The target is a nicotinamide-nucleotide amidohydrolase family protein from Sphingobacterium.

Target sequence: MFKIDHGKLNTIAEELQARKLKLALTESMTGGFMSSVWSLQTEAGDYLMGNLVCFNEAVKVDVLGVPQELIAQFTAESMEVTEAMLVGLKKLFKADVFCAITGLAYQGKEKHPTAEPGDVFLAVSFGSRMLQRKLKFHARNAGDIYIQSFNAGMEMIGELLGLNSDPTTCNRDSCS

Starting nanobody, numbered sequentially along the chain: EVQLVESGGGLVQAGGSLRLSCVASGITISRDFLAWYRQPPGNERDWVATIFNGRTYYADSVKGRFTVSRDNAKNTLYLQMNSLEPEDTATYYCWDFQHDIWGQGTLVTVSS

This is the structural model for those sequences.
Amino acid sequence: MFKIDHGKLNTIAEELQARKLKLALTESMTGGFMSSVWSLQTEAGDYLMGNLVCFNEAVKVDVLGVPQELIAQFTAESMEVTEAMLVGLKKLFKADVFCAITGLAYQGKEKHPTAEPGDVFLAVSFGSRMLQRKLKFHARNAGDIYIQSFNAGMEMIGELLGLNSDPTTCNRDSCS
Amino acid sequence: EVQLVESGGGLVQAGGSLRLSCVASGITISRDFLAWYRQPPGNERDWVATIFNGRTYYADSVKGRFTVSRDNAKNTLYLQMNSLEPEDTATYYCWDFQHDIWGQGTLVTVSS
């Protein structure tokens, strides 16, 4: 069973607050779940700027300005589109830390041409630094994928902020 | 000042070739999503070509005739246009998605 790492969450939220850093997110697959978890911290309003849930492809284009051509070439569930969503988010929010996510939580009526259920694409930035990770999570339901996605995105943010993490606890398949 | 400046447009005979340049200043474009668009007279802007993450993409109407490239040392985006047709007549614009800026455009006229 996967759980939110509340200890790390508290530590990173306190760091954001102490440094007066602002966080903005855009989510496709996770539907607002990641932002909701960030909102649970005491005084979350000190760091949480907001979230753009761009679940449908049209919203990625119309709201974040993701070029239609990029979606046509790579699909909406790809590192390329996730990076473009991050760029679009940075144009819309005055924030310091940005997080974007796409992925596939379940197999729909038609097979996705390039992604499988459990594929997650995360991009985070702080200043001029950016991390991108393609991850594969194994779970029986979308909720477990959401939880694992949150923890991974949170750890990437912590890494950019210079907070210690133990590399030996990182699952090599989920970190690559 | 941050800007993109296109050049290299002009009048050319059908079947000819032309190379457009887009020079960036005030920003570095080496990792950016960069695109060429064109606006035929009296029409909307149409996508022509993109370079991003080491890959290039083309609209069907120009595939095999046009080539997009980037020279990071010169901070410049290029569009090589071969086998030009009258239907390629348009004002050509470069666009940087990261910075959301457009150039002023350069007119290409292809005569038969």

All structures here are computed, as is every verdict on whether a swap strengthens, weakens or maintains binding; nothing is measured.

## Design 1: positions 97 and 100

The starting nanobody is the first reference, against which designs are compared until one replaces it. It has no reliable placement on the target, so the residues changed by the CDR3 swaps F97->L and D100->P have no assignable contacts. The result is a predicted loss, and the placement stays uncertain. Losing an aromatic ring or restricting the backbone with proline could each matter, but the two cannot be separated.

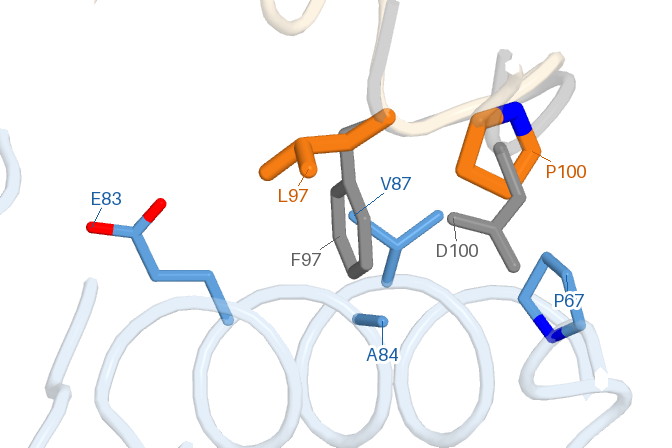
F97->L and D100->P near target P67, E83, A84 and V87, with old side chains gray, new ones orange and target residues blue. The close-ups each come from a single predicted structure, whose polar contacts are dashed; the description keeps to bonds found in a majority of the models.

## Design 2: position 100

D100->S exchanges the same aspartate, whose partners are unknown, for a small neutral residue. This design comes out behind in the prediction. It too lacks a dependable pose, so contacts offer no explanation.

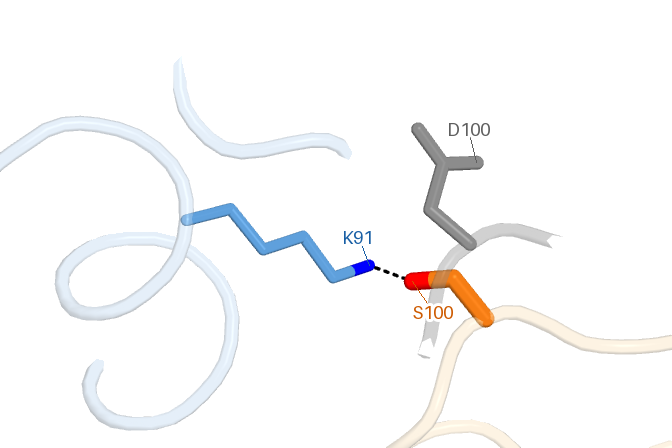
D100->S beside target K91.

## Design 3: position 100

D100->E keeps the negative charge and lengthens the side chain by one carbon. The swap brings a predicted loss, again with no settled pose. Together with the serine result, this suggests that both the charge and the reach of aspartate matter.

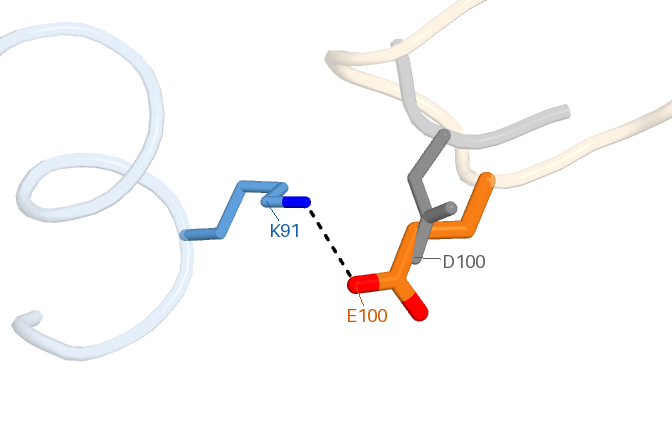
D100->E with target K91.

## Design 4: positions 52 and 53

F52->Y and N53->Y put two tyrosines in CDR2, replacing residues with no established contacts. The pair comes out ahead in the prediction and becomes the reference.

A defined interface now appears. The binder's Y52 lies against target E83, V87 and M130, while Y53 rests on target S128, R129 and M130 and hydrogen-bonds to the S128 backbone. Tyrosine offers a broad ring with a polar tip, which plausibly suits this mixed surface, though neither swap can be credited alone.

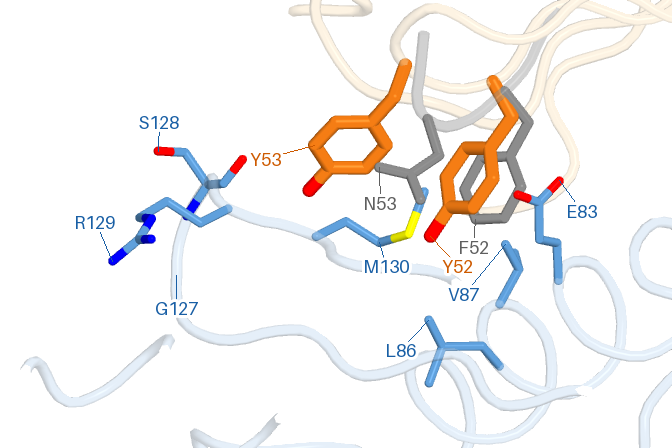
F52->Y and N53->Y near target E83, V87, S128, R129 and M130.

## Design 5: positions 52 and 97

Y52->G removes the ring that touches target E83, V87 and M130. F97->Y adds a hydroxyl to a CDR3 residue that contacts target G65, A84, V87 and K91, with a backbone hydrogen bond to K91. The predicted loss is large, and the pose becomes unreliable. Glycine may leave a gap, the hydroxyl may fit poorly on a largely nonpolar patch, or both.

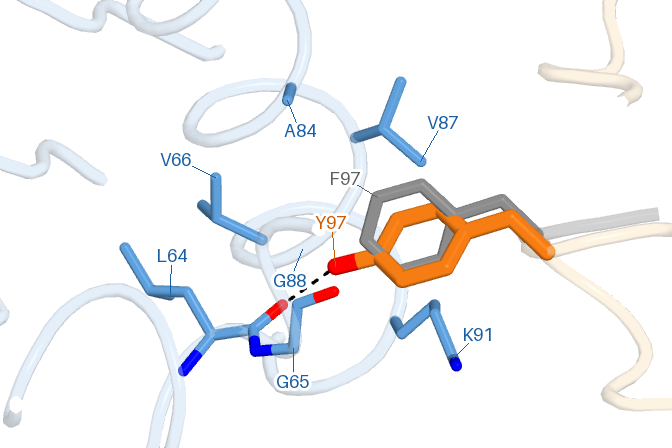
F97->Y among target G65, A84, V87 and K91.

## Design 6: position 98

In CDR3, Q98 leans on target V87, and Q98->Y puts a bulky ring in its place. The design falls far behind in the prediction and has no trustworthy pose. There is probably too little room here for a large, rigid side chain.

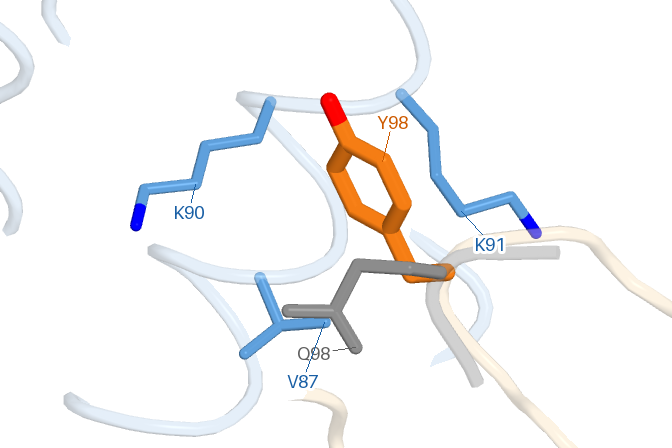
Q98->Y near target V87, K90 and K91.

## Design 7: positions 97 and 98

F97->W and Q98->W enlarge two neighbors, the first touching target G65, A84, V87 and K91, the second V87. A large predicted loss follows, and the binder can no longer be placed with confidence. Crowding would agree with the result for Y98, but either tryptophan could be responsible.

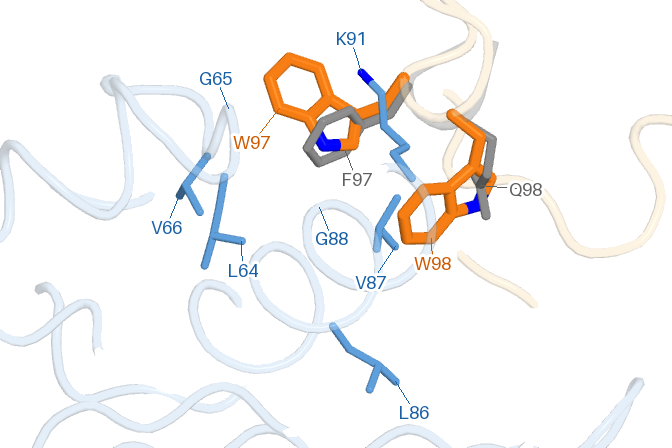
F97->W and Q98->W near target G65, V87 and K91.

## Design 8: position 53

Y53->H shrinks the ring that covers target S128, R129 and M130 and bonds to the S128 backbone. In the prediction it comes out far behind, without a clear pose. Histidine is also aromatic and polar, but it is likely too short to reproduce the hydrogen bond and surface coverage of tyrosine.

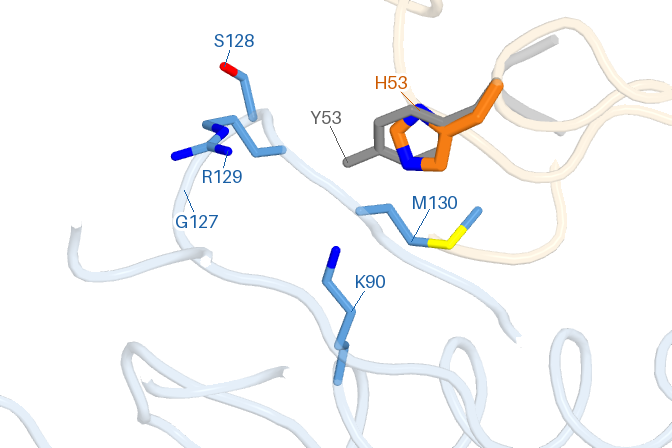
Y53->H beside target S128, R129 and M130.

## Design 9: positions 57 and 59

Two CDR2 swaps come together, Y57->F and A59->Y. Y57 sits against target F74 and E80 and hydrogen-bonds to E83, while A59 only grazes target Q73. They produce a large predicted loss and an uncertain placement. Phenylalanine lacks the hydroxyl that presumably bonds to E83, and tyrosine may crowd Q73; their shares are unknown.

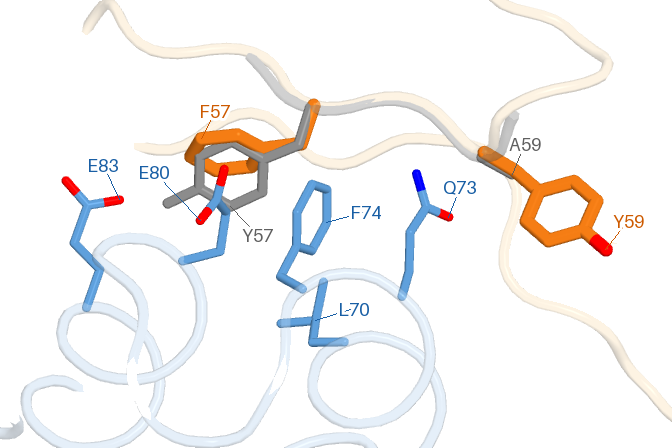
Y57->F and A59->Y near target Q73, F74, E80 and E83.

## Design 10: position 98

Q98->S shortens the side chain that leans on target V87. This yields a predicted gain, and the design takes over as the reference.

S98 itself only brushes target V87 and K91, but other binder residues gain contacts. D100 forms a salt bridge with target K91, F97 reaches P67, and Y37 hydrogen-bonds to E69. A small residue probably lets the loop settle against the target, which fits the losses with aromatic rings here.

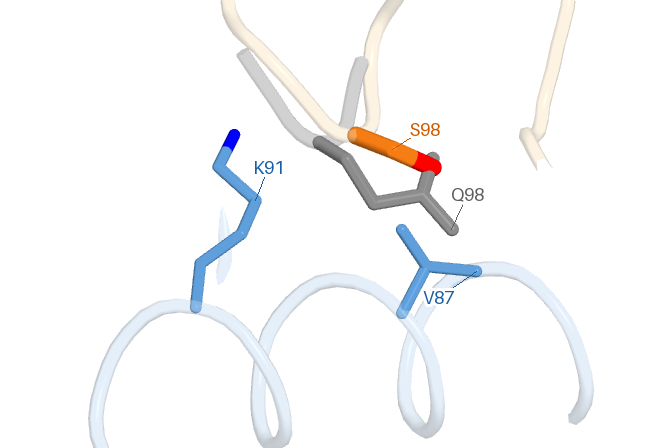
Q98->S with target V87 and K91.

## Design 11: position 31

R31->D reverses the charge of a CDR1 residue that touches target S128. The design comes out ahead in the prediction and is the new reference. D31 keeps that contact and adds a hydrogen bond to S128. Its short carboxylate, a good acceptor, seems better placed for this loop than the long arginine.

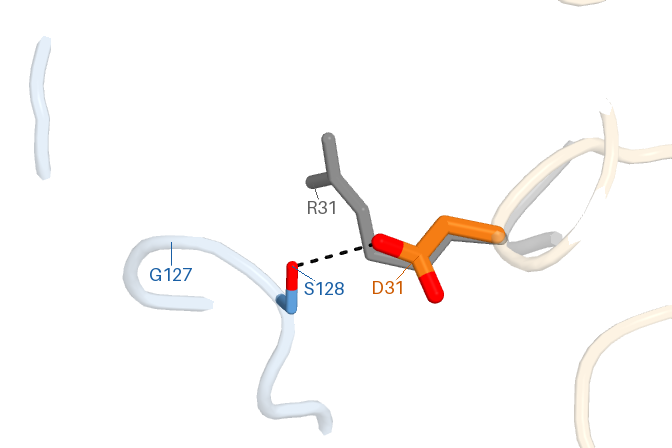
R31->D near target G127 and S128.

## Design 12: position 56

T56 in CDR2 has no persistent contact with the target, and T56->I makes it larger and nonpolar. The outcome is a large predicted loss, with no dependable pose. Contacts do not explain it, although an indirect effect on the shape of this loop is possible.

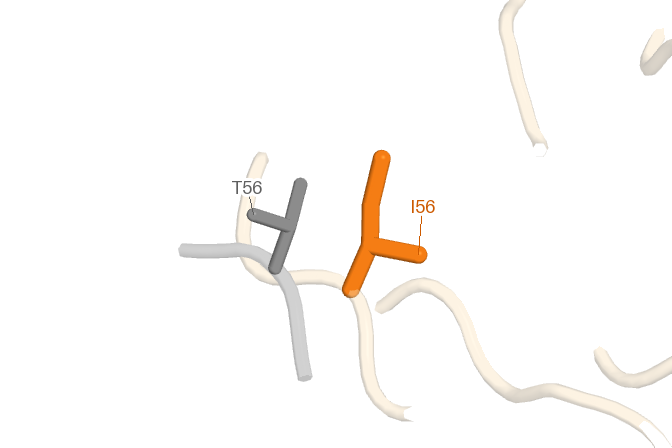
T56->I, with no target residue close enough to draw.

## Design 13: positions 33 and 54

F33->W enlarges a CDR1 ring that rests on target L70, A84 and V87. G54->D changes a CDR2 residue with no lasting target contact. Together they give a predicted gain, and both enter the reference.

W33 keeps the old contacts and extends to target E83, while D54 remains out of contact. Elsewhere, binder D60 now touches target Q73 and makes a backbone hydrogen bond with it, and binder Y37 loses its hold on E69. The larger ring may fill the hydrophobic patch better, but D54 could also contribute through the loop.

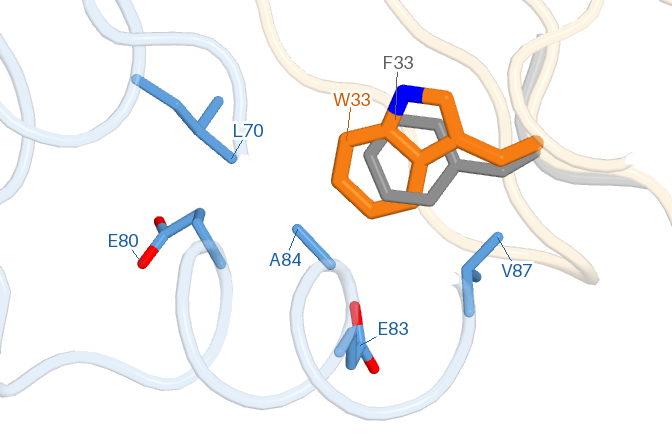
F33->W among target L70, E83, A84 and V87.

## Design 14: position 56

T56->I is now made in the reference carrying W33 and D54, where T56 still has no regular partner on the target. Predicted binding is essentially unchanged, and the reference keeps threonine. I56 makes no stable contact either. The contrast with design 12 suggests that the updated binder is more tolerant: a swap's effect can depend on the sequence around it.

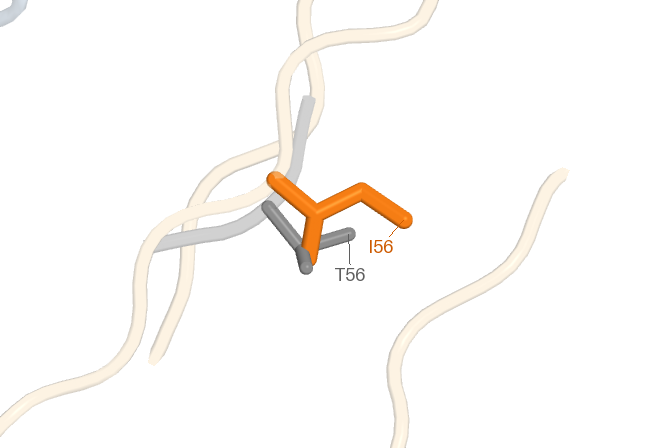
T56->I, with no target residue in drawing range.

## Design 15: positions 55 and 98

R55->K changes a CDR2 residue that touches target E83 and Q132 and forms a salt bridge with E83. S98->D adds a charge where serine skims target V87 and K91. The design comes out behind in the prediction and is set aside.

K55 retains only the Q132 contact, and D98 touches the target as lightly as serine. The binder also loses the D31 hydrogen bond to S128 and the D100 salt bridge to K91. Lysine may not match arginine's geometry at E83, and D98 may repel the nearby D100, but neither swap is isolated.

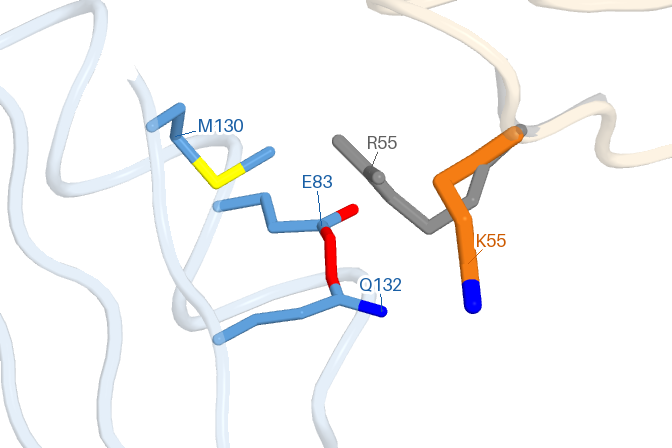
R55->K near target E83, M130 and Q132.

## What the target asks of a binder

The best overall is design 13, carrying R31->D, F33->W, F52->Y, N53->Y, G54->D and Q98->S. It comes out far ahead of the start in the prediction, with a confidently modelled interface.

Final sequence: EVQLVESGGGLVQAGGSLRLSCVASGITISDDWLAWYRQPPGNERDWVATIYYDRTYYADSVKGRFTVSRDNAKNTLYLQMNSLEPEDTATYYCWDFSHDIWGQGTLVTVSS

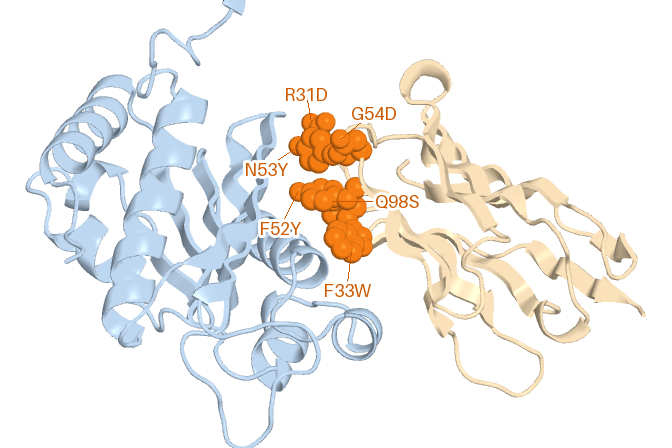
The final complex, with the target pale blue, the binder pale orange and side chains that differ from the start as orange spheres.

The predictions favor aromatic coverage of the target's helical face. Binder W33, Y52 and F97 converge on target V87, while the framework's W47 covers E69, L70 and F74, and W95 meets P67. Binder Y53 extends the interface to target S128 and M130.

Around these rings, they favor polar groups of the right reach. Binder R55 and Y57 engage target E83, D100 pairs with K91, D31 and Y53 bond to S128, and Y58 and D60 bond to Q73. Position 98 does best small and neutral.

The predictions argue against bulk at 98, histidine at 53, and serine or glutamate at 100, while isoleucine at 56 offers nothing. Replacing Y52, R55, Y57 or F97 also looks risky, though those losses all come from paired swaps.